# Side-chain swaps in a nanobody against ProQ

The target was the RNA chaperone ProQ: MENSEKLKNSKEVIAYLAERFPACFIANGEAKPLKIGIFQDLAERMAEDPKVSKTLLRTALRQYTSSWRYLHGLKAGMSRVDLDGNPCGELTQEHIDHAKQALKDSKEKVFGPRKEKPAGKKPRPRVKKVDPAKLAVEQNVKVLLGKSPVPATIKEVTRDDVQVELKTGMSVRVKFDHIVL

The starting nanobody, numbered sequentially along its chain, was: QVQLVESGGGLVQPGGSLRLSCVASGFSDYFRYDIMMGWFRQAPGKEREGLSLIMGPSNGLTSYSDSVKGRFTISRDNAKNTVYLQMNSLKPEDTAVYYCVAAEGNANHPRRYWGQGTQVTVSS

Computed backbone of the complex, before any changes:
Amino acid sequence: MENSEKLKNSKEVIAYLAERFPACFIANGEAKPLKIGIFQDLAERMAEDPKVSKTLLRTALRQYTSSWRYLHGLKAGMSRVDLDGNPCGELTQEHIDHAKQALKDSKEKVFGPRKEKPAGKKPRPRVKKVDPAKLAVEQNVKVLLGKSPVPATIKEVTRDDVQVELKTGMSVRVKFDHIVL
Amino acid sequence: QVQLVESGGGLVQPGGSLRLSCVASGFSDYFRYDIMMGWFRQAPGKEREGLSLIMGPSNGLTSYSDSVKGRFTISRDNAKNTVYLQMNSLKPEDTAVYYCVAAEGNANHPRRYWGQGTQVTVSS
Repeated sequence: MENSEKLKNSKEVIAYLAERFPACFIANGEAKPLKIGIFQDLAERMAEDPKVSKTLLRTALRQYTSSWRYLHGLKAGMSRVDLDGNPCGELTQEHIDHAKQALKDSKEKVFGPRKEKPAGKKPRPRVKKVDPAKLAVEQNVKVLLGKSPVPATIKEVTRDDVQVELKTGMSVRVKFDHIVL
Repeated sequence: QVQLVESGGGLVQPGGSLRLSCVASGFSDYFRYDIMMGWFRQAPGKEREGLSLIMGPSNGLTSYSDSVKGRFTISRDNAKNTVYLQMNSLKPEDTAVYYCVAAEGNANHPRRYWGQGTQVTVSS
């Protein structure tokens, strides 16, 4: 008798992957860097598993590898692991640096820039700068898209820019120096 | 429903210490350590200021603002789903409402939750 029950979300799938492949997916503690292309290995090894689909696996893998735990765990001298925990390639400095930057950017999304570093002398058009920490999702602001600011609602604040929705319904991504409070 | 409940605030003399606690509940999978937690404060007439954060395992990454570095220590008890802020060498300038914040999701698209705040008053 088959009591198959498809898992419902990425966190359940990640927990299941840690049970099935404990040398690869770490349930508690720092994560190990994964083999480049490990999704194909997962899809093949789990092709007959009724608890998962390719879509669930892809989504779960994306969530695992973009998690703060995974990014924090990427350190110099580590090898990537395959599903069985075998070393299968070195973690390059470029990948470590990318992970460190992604982690830093994510911290800023949660807490906003602590302080905007004074820019060195840079030739660029000046507009009044808005402190990104003052911006919040669903905040009503104005956006400088032409000669005068137009009303908009903030939909997302990232490290580098802001997505806003104009009263026309159009969604626009703009730099912080285009926001007028 | 995600809830963050702060405690440990109060009145303390300059130079004193307090330990704030924040208990998190309603997160669907806390033992995966995909939750970033931290502390903000808001003094009267000032904007909310980020103080400290912690992510990852219990020995994971921490960071501090310059205004509290060396005096405040953030820590986490995963078994209790609780984050702490140990505040030492308190100054009148530390008088504020202190808020716990948590973020879930992933590094690209965090969803934030806020506690109700706990008052800390540093006065003679």

All structures and binding effects described here came from computer prediction, not laboratory measurement.

## Met55 to His, Arg112 to Asn

Swapping Met55 to His in CDR2 and Arg112 to Asn in CDR3 was predicted to impair binding severely. Met55 had rested against ProQ's Trp68, Leu103 and Lys107, while Arg112 had hydrogen-bonded to the backbone of ProQ's Val110. The variant could not be placed reliably, so the cause stayed uncertain. The starting design remained the template, the best design so far and the basis for the next swaps.

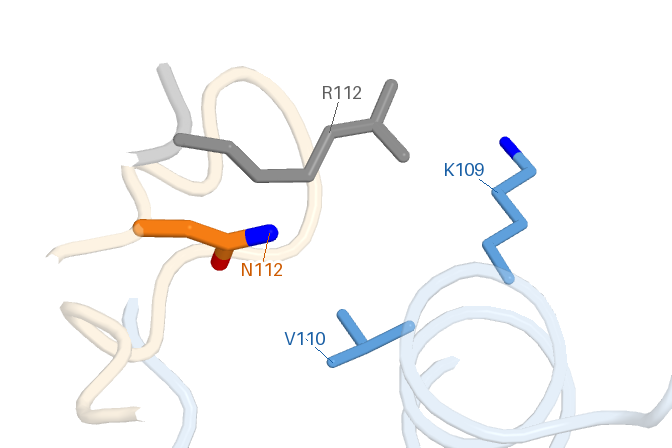
Arg112 to Asn beside ProQ's Lys109 and Val110, with the old side chain gray, the new one orange and target residues blue. Only one of the repeated predictions is pictured each time, with dashes for its possible hydrogen bonds; the description keeps to bonds found in a majority of the models.

## Asp34 to Val, Gly38 to Ile

With Asp34 to Val and Gly38 to Ile, both in CDR1, the nanobody was expected to be a weaker binder. Asp34 had only grazed ProQ's Ser67, Trp68 and Arg69, and Gly38 had made no lasting contact. No dependable pose emerged to explain the decline.

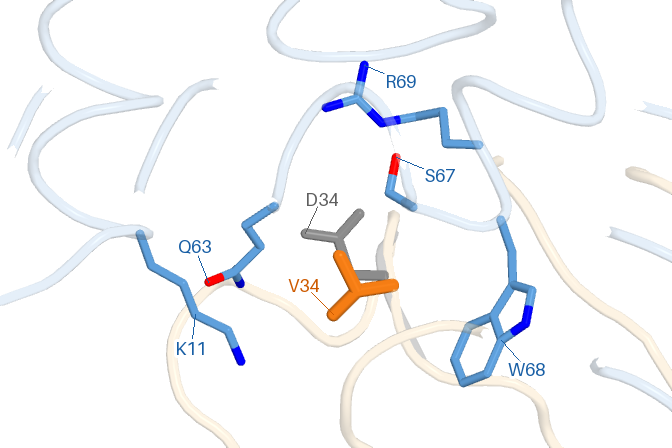
Asp34 to Val, laid onto the template's pose, near ProQ's Ser67, Trp68 and Arg69.

## Phe31 to Tyr, Met55 to Leu

Phe31 to Tyr in CDR1 and Met55 to Leu in CDR2 left predicted binding about the same. The tyrosine met ProQ's Lys11 and hydrogen-bonded to its Gln63. The shorter leucine kept the target's Trp68 but lost Leu103 and Lys107, so gain and loss may have cancelled. Neither swap was kept.

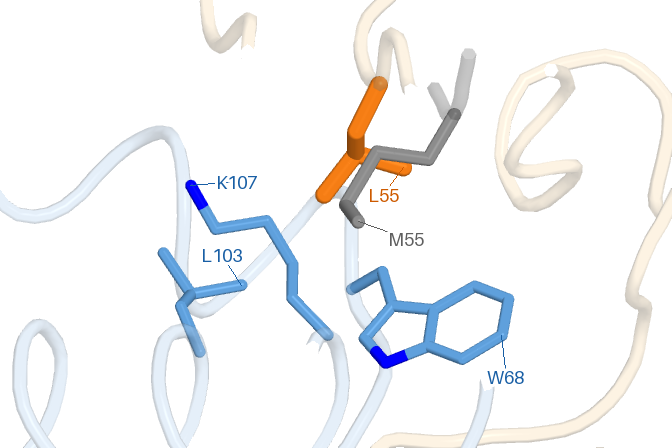
Met55 to Leu beside ProQ's Trp68, Leu103 and Lys107.

## Asp34 to Trp, Met55 to Ile

The variant carrying Asp34 to Trp and Met55 to Ile ranked level with the template and was set aside. The large indole reached ProQ's Gly29, Glu30, Arg69 and His72. However, the isoleucine missed the target's Leu103, the pose moved, and the nanobody's Tyr33 lost its contacts, perhaps offsetting the added packing.

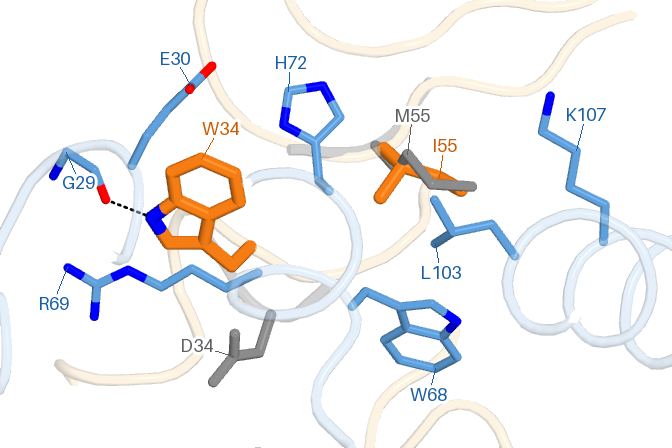
Asp34 to Trp and Met55 to Ile near ProQ's Gly29, Trp68 and Arg69, with the old binder laid onto the new pose.

## Asn108 to Arg, His109 to Tyr

In CDR3, Asn108 to Arg and His109 to Tyr made little difference to expected binding, and the template stayed. Although the pose shifted, position 108 kept its hydrogen bond to ProQ's Lys109 through the backbone, which needs no particular side chain. The tyrosine found no steady partner.

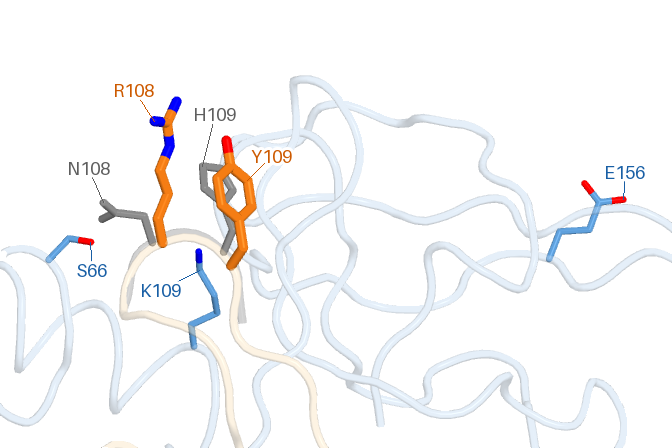
Asn108 to Arg and His109 to Tyr near ProQ's Ser66 and Lys109.

## Asp29 to Gln, Ala107 to Ser

Predicted binding also held steady with Asp29 to Gln in CDR1 and Ala107 to Ser in CDR3. The glutamine merely brushed ProQ's Asn28. The serine preserved the backbone pairing with ProQ's Ser66 and added a hydrogen bond there, but the nanobody's Asn106 slipped off that residue. Neither swap was adopted.

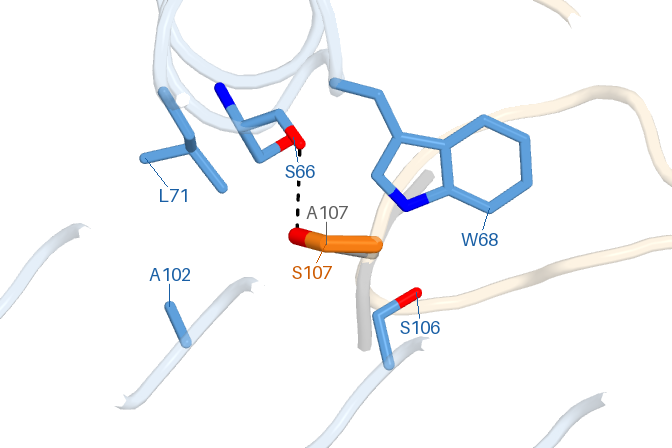
Ala107 to Ser near ProQ's Ser66, Trp68 and Ser106.

## Gly38 to Phe, Asn108 to Gln

Combining Gly38 to Phe with Asn108 to Gln gave a variant predicted to bind more weakly. Without a trustworthy pose, the fate of the backbone bond from position 108 to ProQ's Lys109 was unknown. Both bulky replacements for Gly38 had now accompanied a decline, suggesting little room there, though neither was tried alone.

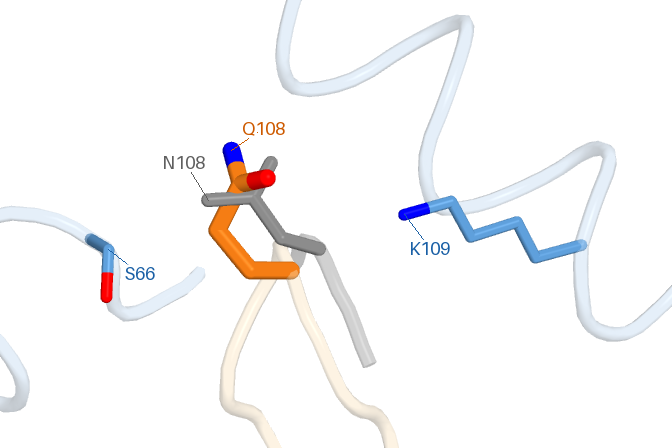
Asn108 to Gln beside ProQ's Ser66 and Lys109.

## Leu61 to Asp, Arg112 to Leu

Leu61 to Asp in CDR2 with Arg112 to Leu in CDR3 ranked about the same, leaving the template unchanged. Leu61 had lain against ProQ's His72, Leu103 and Lys107. The aspartate instead hydrogen-bonded to that histidine and formed a salt bridge with the lysine. Leu112 still touched ProQ's Val110 but lacked arginine's hydrogen bond to its backbone, possibly cancelling a gain.

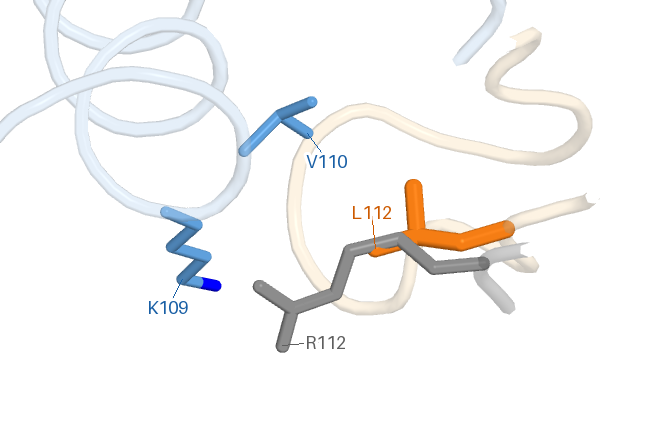
Arg112 to Leu beside ProQ's Lys109 and Val110.

## Leu61 to Asp, Pro110 to Phe

Pairing Leu61 to Asp with Pro110 to Phe in CDR3 was predicted to improve binding. Asp61 again engaged ProQ's His72 and Lys107, this time with the nanobody's Arg112 intact. Phe110 met the same target residues as the proline, Trp68, Lys109 and Val110, and its broader ring may have covered their nonpolar surfaces better.

The pose also shifted, and neither swap could take sole credit. This variant became the template.

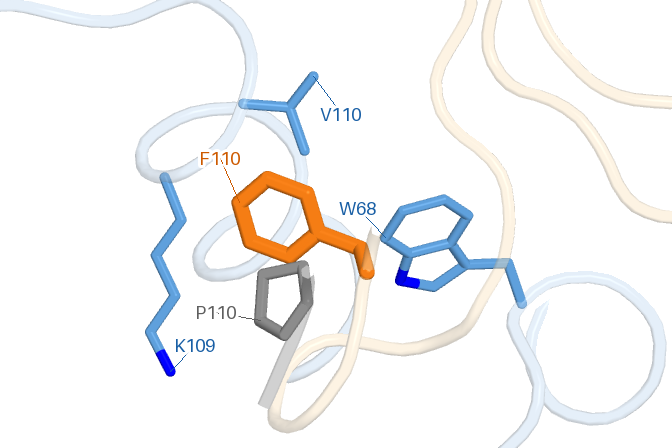
Pro110 to Phe beside ProQ's Trp68, Lys109 and Val110.

## Pro57 to Val, Asn59 to Gly

With Pro57 to Val and Asn59 to Gly in CDR2, the nanobody was predicted to bind more tightly. In the template, the proline had touched only ProQ's Glu30, whereas valine also reached its Gly29 and Arg69. Position 59 had no stable contact before or after. Removing a proline and adding a glycine may have let the loop settle more comfortably, and both swaps were carried forward.

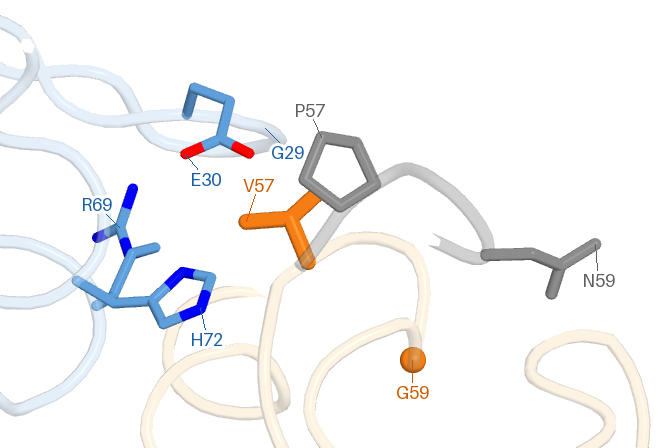
Pro57 to Val and Asn59 to Gly near ProQ's Gly29, Glu30 and Arg69.

## Met36 to Tyr, Ala107 to Glu

Met36 to Tyr in CDR1 and Ala107 to Glu in CDR3 ranked worse and were dropped. The tyrosine retained ProQ's Trp68 and Lys107 but lost its Ser106 and Val110. In the shifted pose, the glutamate touched ProQ's Ala102, and the backbone pairing with its Ser66 disappeared. Either loss could have mattered.

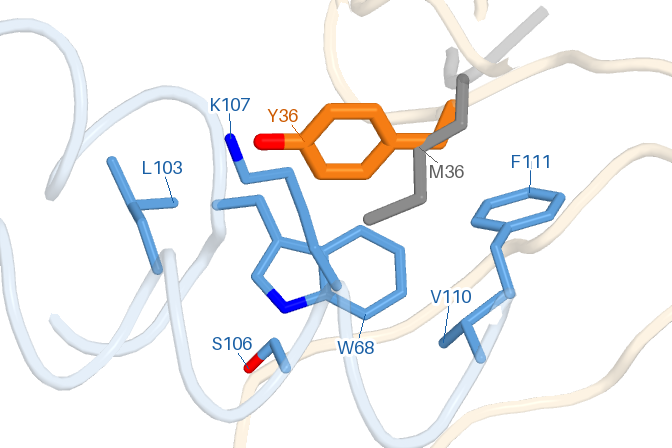
Met36 to Tyr near ProQ's Trp68, Ser106, Lys107 and Val110.

## Val101 to Met, Asn106 to Asp

The CDR3 swaps Val101 to Met and Asn106 to Asp were expected to make a stronger binder, and both entered the template. The valine had leaned on ProQ's Phe111, while the longer methionine met its Val110, as the nanobody's Leu53 now did too. Asp106 stayed against ProQ's Ser66. Fuller hydrophobic packing was a plausible reason, although the new charge may also have contributed.

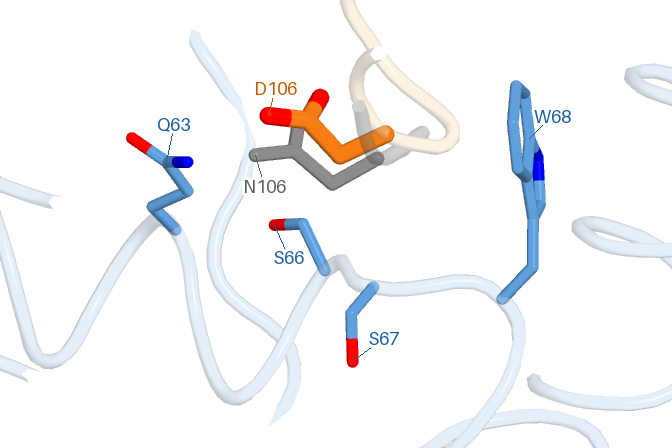
Asn106 to Asp near ProQ's Gln63, Ser66 and Ser67.

## Tyr33 to Asn, Met36 to Phe

Changing Tyr33 to Asn and Met36 to Phe in CDR1 produced a variant predicted to bind far more weakly. Tyr33 had nestled against ProQ's Asn28 and Arg69, but the small asparagine offered only a hydrogen bond to the former. Phe36, like tyrosine before it, lost ProQ's Val110, suggesting that a rigid ring fitted less well than flexible methionine.

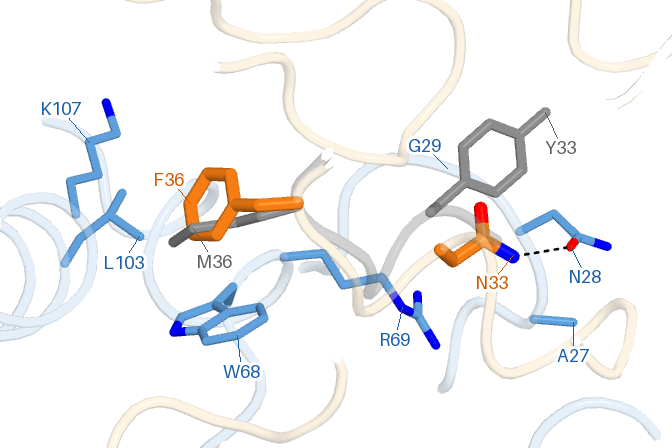
Tyr33 to Asn and Met36 to Phe near ProQ's Asn28, Trp68, Arg69 and Lys107.

## Ala103 to Tyr, Glu104 to Trp

Ala103 to Tyr and Glu104 to Trp, neighbors in CDR3, ranked far worse. The tyrosine touched ProQ's Trp68 and Val110, as alanine already had. The tryptophan gave up the salt bridge to ProQ's Lys11 and scarcely reached its Gln63. Losing that charge pair was a likely cost, but crowding by the rings could not be excluded.

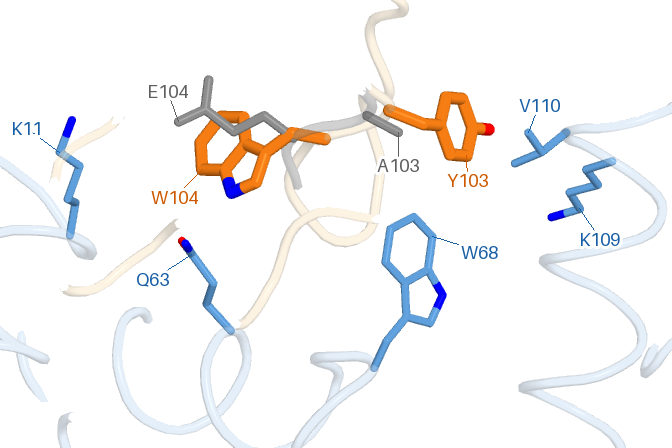
Ala103 to Tyr and Glu104 to Trp near ProQ's Lys11, Gln63, Trp68 and Val110.

## Met36 to Tyr, Met101 to Leu

Met36 to Tyr together with Met101 to Leu was predicted to impair binding. Both methionines had pressed against ProQ's Val110, which the tyrosine left and the leucine only skimmed. The nanobody's Met55 also lost packing, and its Asp61 no longer hydrogen-bonded to ProQ's His72, so the disturbance seemed to spread into CDR2.

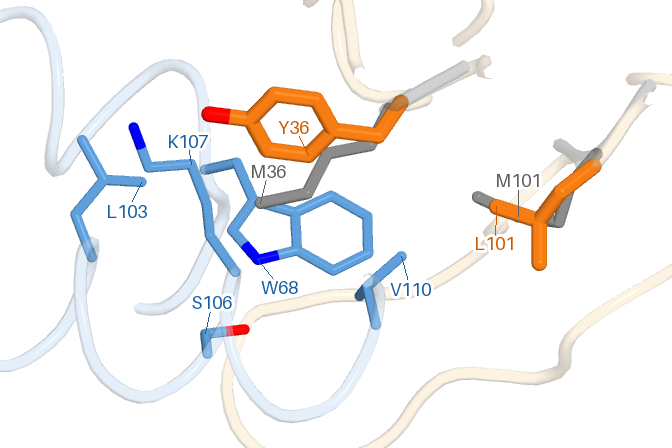
Met36 to Tyr and Met101 to Leu near ProQ's Trp68, Lys107 and Val110.

## The final design

The best design came from the variant that introduced Val101 to Met and Asn106 to Asp, on top of Pro57 to Val, Asn59 to Gly, Leu61 to Asp and Pro110 to Phe. It ranked far better than the start, with moderate confidence in its predicted interface.

Its sequence was: QVQLVESGGGLVQPGGSLRLSCVASGFSDYFRYDIMMGWFRQAPGKEREGLSLIMGVSGGDTSYSDSVKGRFTISRDNAKNTVYLQMNSLKPEDTAVYYCMAAEGDANHFRRYWGQGTQVTVSS

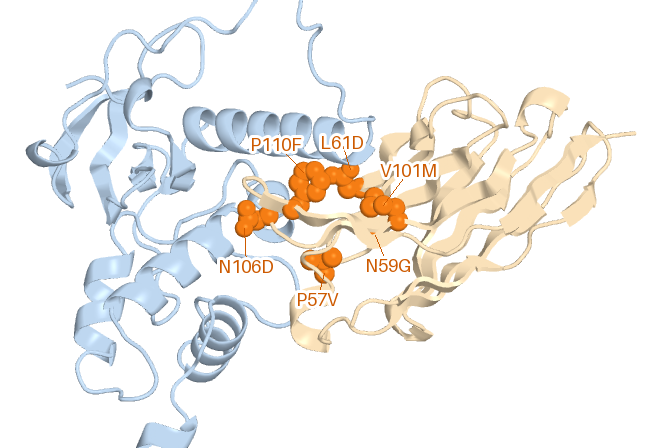
The final complex, with ProQ pale blue, the nanobody pale orange and side chains that differ from the start as orange spheres.

## What ProQ wants from a binder

The predictions favored hydrophobic cover over ProQ's Trp68 and the helical face bearing its Leu103, Lys107, Val110 and Phe111. The nanobody supplied this with flexible methionines at 36, 55 and 101, supported by Phe40, Leu53, Ala103 and Phe110. Its aromatic Tyr33 and compact Val57 covered ProQ's Arg69 and the loop from Asn28 to Glu30.

Around that patch, the preferred designs matched acids to lysines, with Glu104 facing ProQ's Lys11 and Asp61 facing its Lys107. They also kept a small residue at 107 paired with the backbone of ProQ's Ser66, and a hydrogen-bond donor at 112 for the backbone of its Val110.

Because swaps came in pairs, the warnings are inferences. The predictions argued against aromatic rings at nanobody position 36, bulk at 38, shrinking Tyr33, placing large rings at 103 and 104, and combining His55 with Asn112.